# Substitutions in a minibinder against precorrin-2 dehydrogenase

The target was bacterial precorrin-2 dehydrogenase: MDTYPIGLIGLENRRVVVIGGGSVAARKVSGLLDAGARVEVISPYICEKIRTLAGSGSVLMIERAYQPGDLTGAFLAIAATDDPAANHAVWEEANIANCQINVVDDPKHSTFILPAVIRRGDVTISISTGGASPALARRLREKLEPAIVPEYAELAQILAELRPDLIKEFPSEQERLSVVSRIIDSDLLRMIGQEGSASAREYARKLISDRNDSIVEDRT

The starting minibinder was: MKIEIKIEEFDREDLRITVVTVKLGDTEYRYTYYADKLTGRRVLVIYDYKKNESVIIDLNKLQ

Here is the predicted structure of the unmutated complex.
Amino acid sequence: MDTYPIGLIGLENRRVVVIGGGSVAARKVSGLLDAGARVEVISPYICEKIRTLAGSGSVLMIERAYQPGDLTGAFLAIAATDDPAANHAVWEEANIANCQINVVDDPKHSTFILPAVIRRGDVTISISTGGASPALARRLREKLEPAIVPEYAELAQILAELRPDLIKEFPSEQERLSVVSRIIDSDLLRMIGQEGSASAREYARKLISDRNDSIVEDRT
Amino acid sequence: MKIEIKIEEFDREDLRITVVTVKLGDTEYRYTYYADKLTGRRVLVIYDYKKNESVIIDLNKLQ
Repeated sequence: MDTYPIGLIGLENRRVVVIGGGSVAARKVSGLLDAGARVEVISPYICEKIRTLAGSGSVLMIERAYQPGDLTGAFLAIAATDDPAANHAVWEEANIANCQINVVDDPKHSTFILPAVIRRGDVTISISTGGASPALARRLREKLEPAIVPEYAELAQILAELRPDLIKEFPSEQERLSVVSRIIDSDLLRMIGQEGSASAREYARKLISDRNDSIVEDRT
Repeated sequence: MKIEIKIEEFDREDLRITVVTVKLGDTEYRYTYYADKLTGRRVLVIYDYKKNESVIIDLNKLQ
């Protein structure tokens, strides 16, 4: 199955509906919340994990069975019930309403897939087998996850914080890329984990200063 | 033979929906009729519970 990977932004401003309230639905809700969505959950039974997630105020719980019409104005829908007939009915409405739909474990009735994801702050890596094997995608994520250490989240944040200063200090794009590459390839990742945020930021700024043989003067 | 018929209606601002579920012994079908109040589009969905398959018929394009 051919897929095109994309990142959806602005989900907090879109209607996102999850039909189902069990453990599978809970994992989908959790992933959508991590992406900034506000999620409506429709199910006659809603498990404790979803209720805990709703404590943030980003989950609306509707404690009844799915009814035709529930997808009106929905941008994304997920059918995650244990009832094949209910899941199929959700797909039927999504098809008619031109709503994007994922039916759990049913790729032929889905218009998008939910990949396995490694997330470290704003850094994301998604893994998909195009529906061929969810188990393989999960195993690949487990294999890669240790290599993508949590410190990458702060590394990305530090680079974002330095960018205005790098533009100011290095007007040439080629020089900026050289400096950024040295920071990325440096001991900074280890220092974030072992010496803390303040020490890591100080080290990164020293790398900028050492590239420039003169001390960076105060230029207020 | 046991015959069970369930009719449900859902009336939305722009959409009227009628669901008829018919069970005849071991045979069960769901007929869902969508009527768009604004556009006049009418769609009939026939769902076979045994096969977990449906046919979607745009009644305005029926020949």

The site combined a target loop, from Arg64 to Thr72, with a helical surface running from Pro84 to Ala97. The binder laid a β-sheet against the helix, while its first two strands and the turn between them met the loop. The binder had 63 residues, and below, positions up to 63 are always the binder's and higher ones the target's. Nothing was measured at the bench; both the structures and the outcomes were computed predictions.

## Round 1: Arg30 to Phe and Ser54 to Ala

The binder's Arg30 lay against the target's Ala89 and formed a salt bridge with Glu92, while Ser54 hydrogen-bonded to His88 and Glu92. In short, Phe and Ala in their places made predicted binding far worse. The variant could not be placed reliably on the target. Stripping two polar partners from Glu92 was a plausible cause, though the substitutions could not be judged separately.

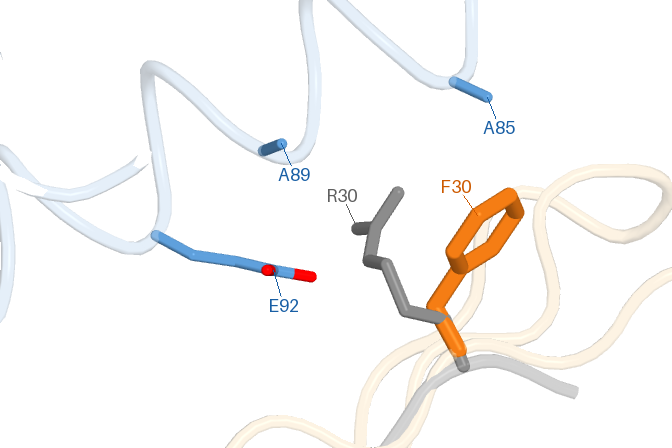
Arg30 to Phe, overlaid on the earlier pose, with the old side chain gray, the new one orange and target Ala85, Ala89 and Glu92 blue. Dashes in these pictures mark polar contacts in a single prediction; a bond that most other predictions lack is treated as absent in the text.

## Round 2: Ser54 to Asn

This time Ser54, the partner of His88 and Glu92, changed alone. In terms of predicted binding, the Asn variant was severely impaired relative to the start. No convincing complex emerged. Asn can also form hydrogen bonds, so the position probably depended on serine's small size or exact geometry.

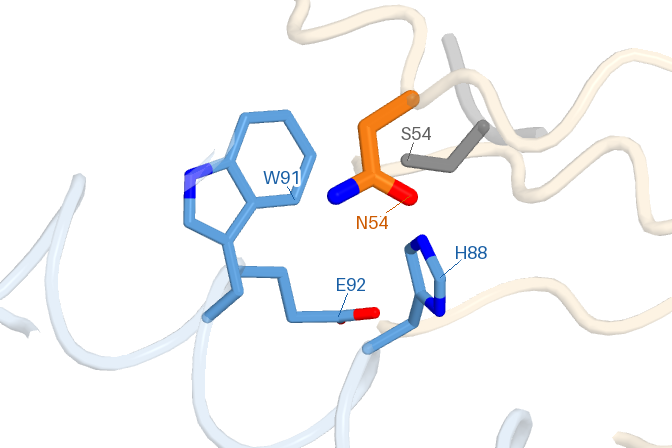
Ser54 to Asn, with target His88, Trp91 and Glu92.

## Round 3: Tyr47 to Val

Tyr47, on the fourth strand, rested against Ala85 and His88 of the target helix. Were the starting binder to take on Val here, the expected result would be a large loss of binding. Its position on the target became uncertain, perhaps because a short, branched side chain could not reach the surface the ring had covered.

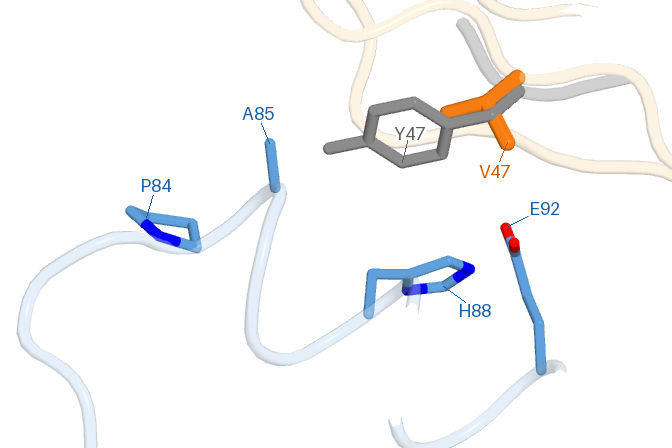
Tyr47 to Val, overlaid on the earlier pose, with target Pro84, Ala85, His88 and Glu92.

## Round 4: Ile17 to Ala and Arg41 to Lys

Ile17, on the second strand, sat against the target's Pro68, and Arg41, on the fourth, only grazed Ile96. Once both substitutions were introduced, the design became a tighter binder in the prediction, and both were carried forward.

Ala17 still met Pro68, and Lys41 hydrogen-bonded to the Ile96 backbone. Elsewhere, Arg12 gained contact with Gly69, and Tyr34 with Glu93. A smaller residue at 17 may have let the target loop settle closer, but neither substitution was tested alone.

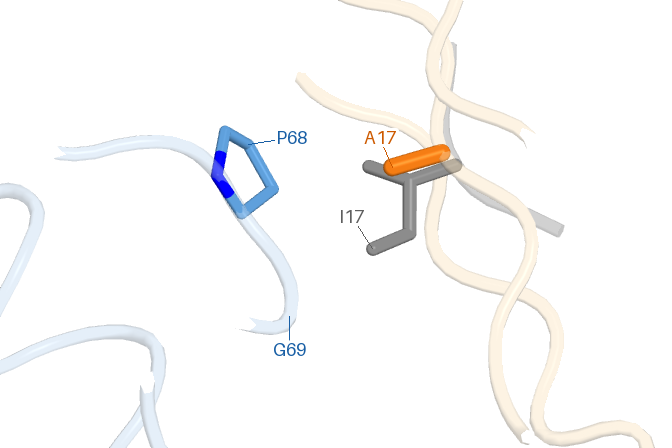
Ile17 to Ala, with target Pro68 and Gly69.

## Round 5: Leu15 to Arg

Leu15, on the second strand, lightly brushed Pro68, Gly69, Thr72 and Glu93. Arg appeared to compromise predicted binding relative to the best design so far and was dropped. It formed a salt bridge with Glu93, but the hydrogen bonds from Arg30 and Lys41 to the target backbone disappeared. The new charge pair may have come at the expense of the fit along the helix.

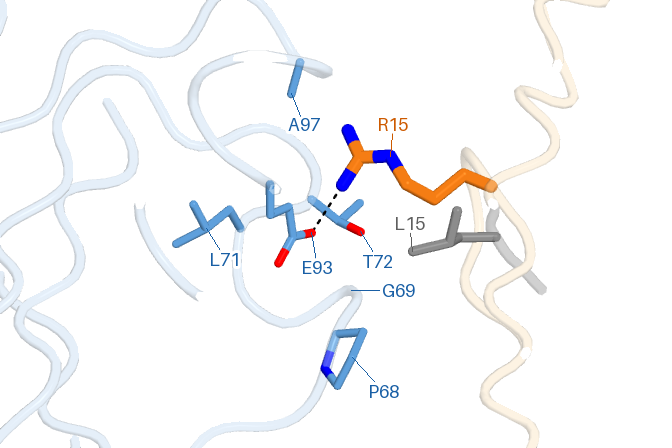
Leu15 to Arg, with target residues including Pro68, Gly69, Thr72 and Glu93.

## Round 6: Asp14 to Arg

Asp14, in the binder's first loop, leaned on the target's Thr72. The short version for Arg was better predicted binding, and it joined Ala17 and Lys41 in the best design so far.

Arg14 reached Ala97, and neighbouring Leu15 now nestled against Pro68, Gly69 and Glu93. The hydrogen bonds from Lys41 to Ile96 and from Ser54 to Glu92 were lost. The longer side chain probably helped reseat the binder loop. Reversing the charge may also have suited this acidic surface, although Arg14 formed no salt bridge.

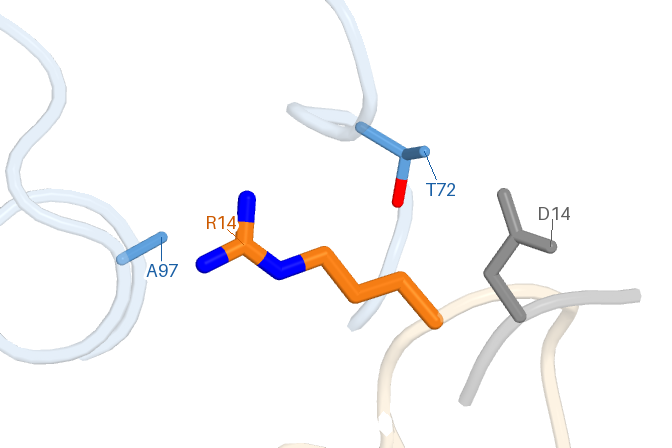
Asp14 to Arg, with target Thr72 and Ala97.

## Round 7: Asp36 to Leu

Asp36, on the third strand, scarcely reached Ile96 and Ala97. As for computed binding, the Leu variant was impaired, and Asp stayed. Leu36 did settle onto Ile96, but Arg14 left Ala97, Leu15 left Pro68, and Tyr34 lost a hydrogen bond to Glu92. A local hydrophobic gain apparently disturbed the wider fit.

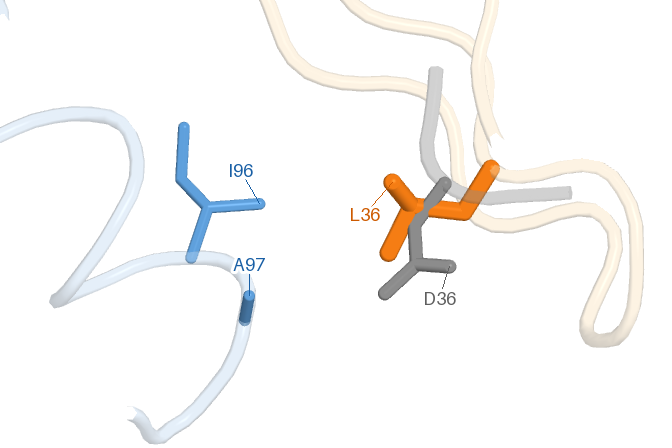
Asp36 to Leu, with target Ile96 and Ala97.

## Round 8: Tyr49 to Trp and Glu53 to Asp

Tyr49, in a binder loop, covered Ala85, while Glu53 on the fifth strand skimmed His88. Adopting the pair was predicted to cost binding, so neither was kept. Trp49 found no stable partner, whereas Asp53 made a salt bridge with the target's Lys108 and a hydrogen bond to His109. These peripheral gains may not have repaid the lost packing at Ala85.

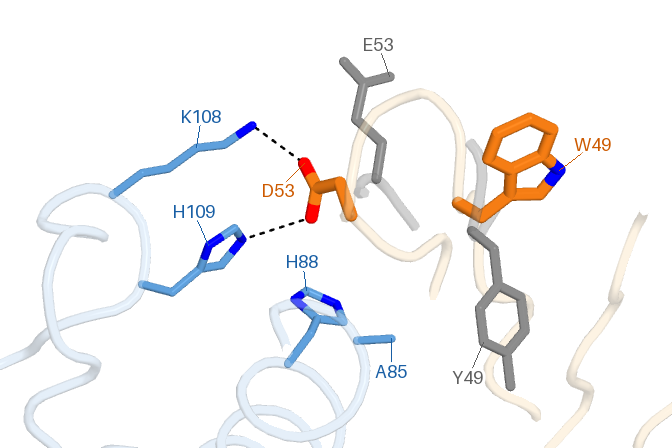
Glu53 to Asp and Tyr49 to Trp, with target Ala85, His88, Lys108 and His109.

## Round 9: Ile7 to Val and Phe10 to Tyr

On the first strand, Ile7 had no consistent contact with the target, and Phe10 lay over Gln67 and Pro68. With both replaced, the modelled binder was about as tight as before, and the best design so far stood. Val7 remained off the interface and Tyr10 covered the same residues, suggesting that the added hydroxyl mattered little.

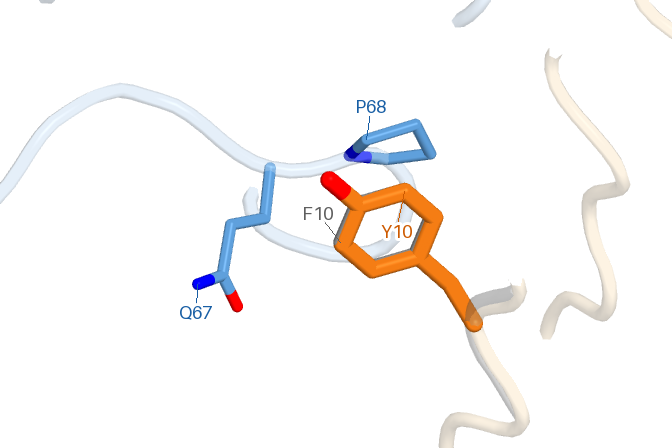
Phe10 to Tyr, with target Gln67 and Pro68.

## Round 10: Arg30 to Leu and Lys41 to Arg

Arg30 hydrogen-bonded to the Ala85 backbone, lay along Ala89 and paired with Glu92, while Lys41 was only just touching Ile96. By the calculation, these substitutions appeared to weaken binding, and they were set aside. Leu30 held no lasting contact, and Arg41 merely grazed Asn95 and Ile96. Losing the interactions of Arg30 seemed the likelier cause, though it was not isolated.

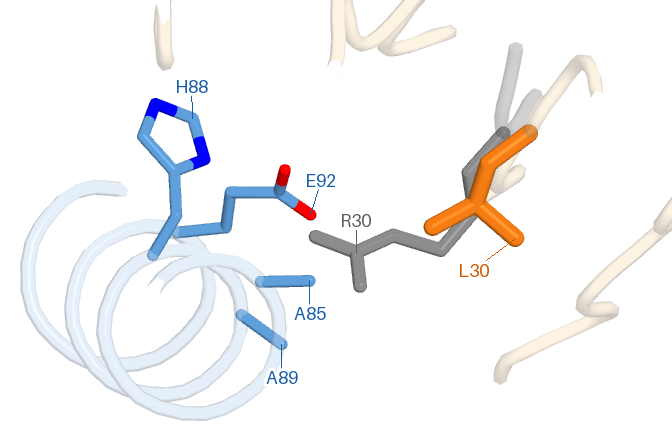
Arg30 to Leu, with target Ala85, His88, Ala89 and Glu92.

## Round 11: Arg12 to His and Tyr47 to Lys

Although close to the target's like-charged Arg64, Arg12 in the first loop paired with Asp70, hydrogen-bonded to the Pro68 backbone and touched Gly69. Tyr47 covered Ala85 and His88. Put briefly, predicted binding was far worse with His and Lys. There was no dependable bound structure to inspect, but disturbing the hold on both loop and helix could explain the result.

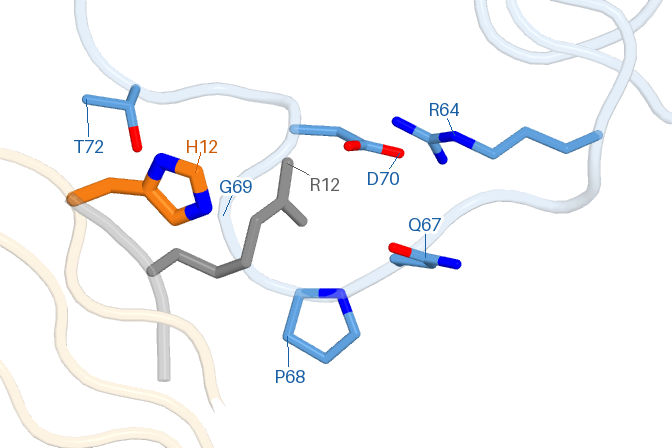
Arg12 to His, with target residues including Arg64, Pro68, Gly69 and Asp70.

## Round 12: Phe10 to Tyr and Arg14 to Pro

Phe10 contacted Gln67 and Pro68, and Arg14 contacted Ala97. Modelled binding was impaired in this variant, which was not retained. Tyr10 preserved the ring's contacts, but Pro14 hardly reached Thr72, Arg12 lost its backbone hydrogen bond, and Leu15 slipped off the target loop. Since Tyr10 had been tolerated in round 9, I suspected that proline had constrained the binder loop unfavorably.

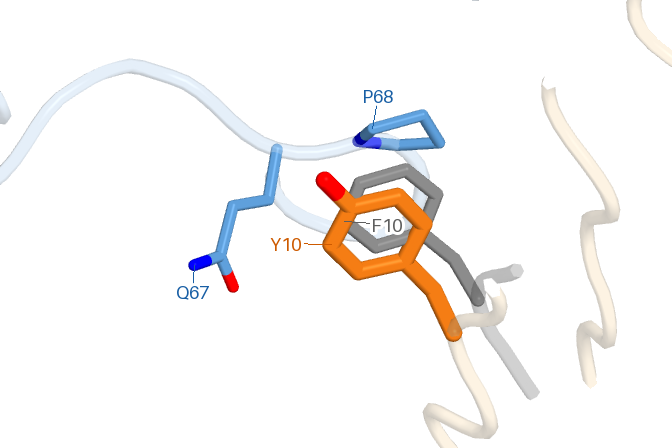
Phe10 to Tyr, with target Gln67 and Pro68.

## Round 13: Ser54 to Ile

In the best design so far, Ser54 on the fifth strand hydrogen-bonded to His88. Were Ile to replace it, a severe loss of binding would be expected. The variant had no well-defined placement. With both polar Asn and hydrophobic Ile faring badly, this position seemed to need a small side chain, probably with a hydroxyl.

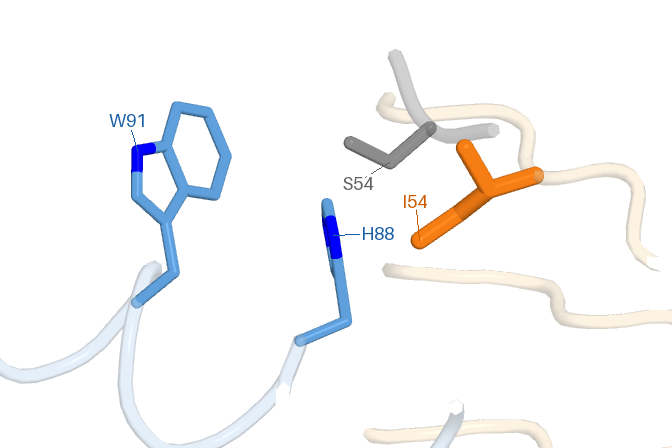
Ser54 to Ile, with target His88 and Trp91.

## Round 14: Ala17 to Leu and Arg30 to Leu

Ala17 touched Pro68, and Arg30 engaged Ala85, Ala89 and Glu92. Once both became Leu, the design was predicted to be a much weaker binder. No reliable complex was obtained. The drop exceeded that in round 10, which also carried Leu30, hinting that Leu17 fitted poorly against Pro68, although the two variants differed at position 41 too.

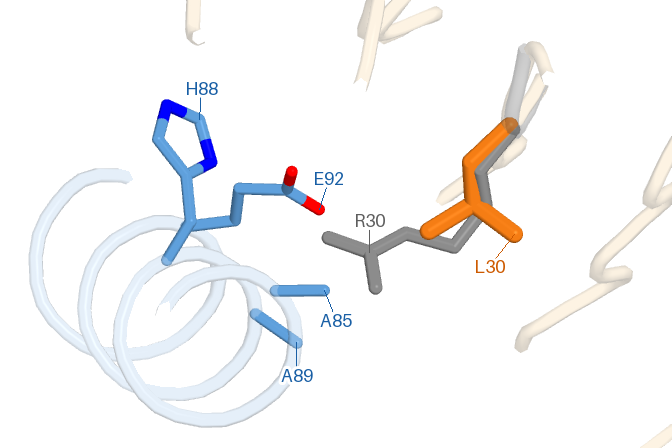
Arg30 to Leu, overlaid on the earlier pose, with target Ala85, His88, Ala89 and Glu92.

## Round 15: Ala17 to Thr

Here Ala17, resting on Pro68, changed alone. Thr appeared roughly neutral for predicted binding, and Ala was retained. Thr17 kept the Pro68 contact, while Leu15 came away from Pro68 and Gly69. The position apparently had room for a modest side chain, and those Leu15 contacts seemed dispensable.

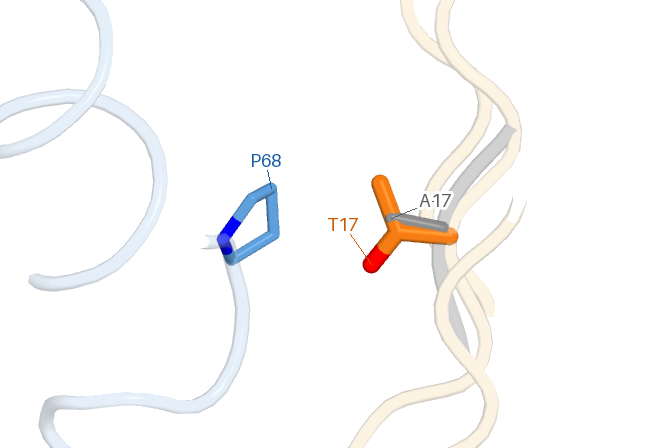
Ala17 to Thr, with target Pro68.

## Round 16: Arg12 to Tyr

Arg12 held the target loop through Pro68, Gly69 and Asp70. The verdict on Tyr was worse predicted binding, so Arg stayed. Tyr12 kept the Pro68 and Gly69 interactions and added a hydrogen bond to Gln67, but could not supply the Asp70 salt bridge. That loss, along with Arg14 leaving Ala97, probably outweighed the gains.

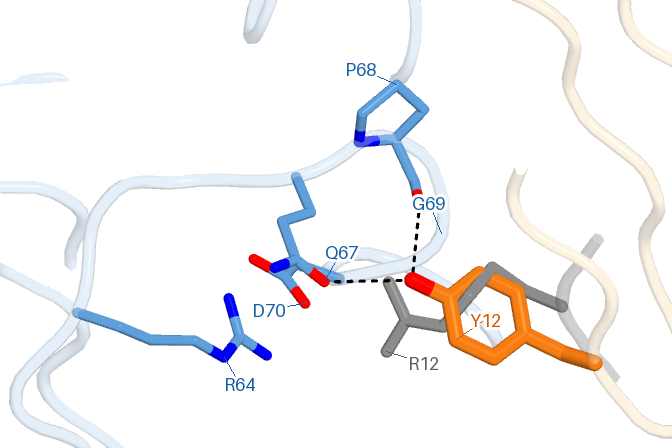
Arg12 to Tyr, with target Arg64, Gln67, Pro68, Gly69 and Asp70.

## Round 17: Arg12 to Lys and Asp36 to Ser

Arg12 engaged Pro68, Gly69 and Asp70, while Asp36 sat at the fringe of Ile96 and Ala97. For expected binding, the double variant was impaired, and it was dropped. Lys12 kept the salt bridge and backbone hydrogen bond, and traded Gly69 for Gln67. Ser36 made no steady contact, and Arg14 and Leu15 lost packing. Charge at 12 may not have sufficed to seat the loop, though Ser36 could equally have been responsible.

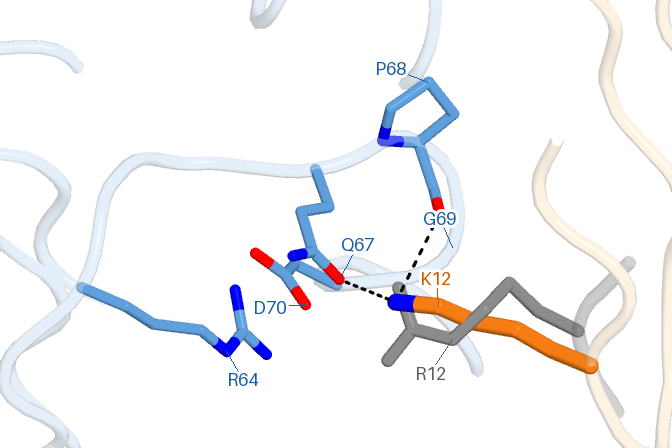
Arg12 to Lys, with target Arg64, Gln67, Pro68, Gly69 and Asp70.

## Round 18: Arg14 to Asn and Arg16 to Gly

Arg14 rested on Ala97, whereas Arg16, on the second strand, had no regular target partner. Taking on both substitutions brought a predicted loss of binding, and neither was kept. Asn14 only brushed Thr72, Gly16 stayed out of contact, and Leu15 lost its packing on loop and helix. The shorter reach of Asn, a strand loosened by glycine or the reduced positive charge could each have contributed.

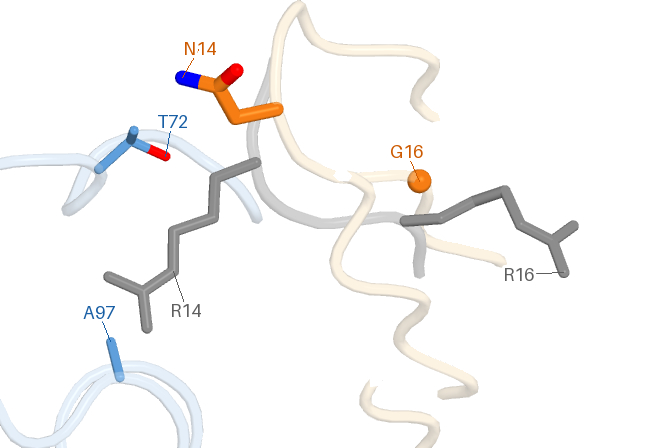
Arg14 to Asn and Arg16 to Gly, with target Thr72 and Ala97.

## What this target wants from a binder

The best design overall came from round 6 and combined Asp14 to Arg, Ile17 to Ala and Arg41 to Lys. It was predicted to bind far better than the start, with a confidently modelled interface.

Its sequence was: MKIEIKIEEFDRERLRATVVTVKLGDTEYRYTYYADKLTGKRVLVIYDYKKNESVIIDLNKLQ

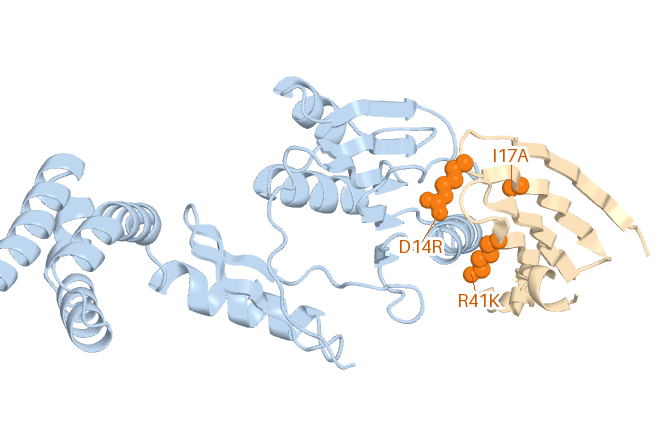
The final complex, with the target pale blue, the binder pale orange and side chains that differ from the start as orange spheres.

Along the target helix, the predictions favored Arg at binder position 30 to pair with Glu92, a small Ser at 54 to hydrogen-bond to His88, and an aromatic Tyr at 47 over Ala85 and His88. Tyr49 added packing at Ala85. Tyr34, Val43, Val45 and Ile56 together covered Trp91, Glu92 and Ile96, but were never varied.

Around the target loop, they favored Phe or Tyr at 10 and a compact Ala or Thr at 17 against Pro68, with Arg12 holding Asp70 and the backbone. Leu15 bridged loop and helix, and a long Arg14 reached Ala97.

The predictions argued against enlarging Ser54, giving up the ring at 47, or adopting variants that replaced the arginines at 12, 14 or 30. They also cautioned against judging a substitution by its own new contact, since a salt bridge from 15 and hydrophobic packing from 36 each came with losses elsewhere and weaker predicted binding.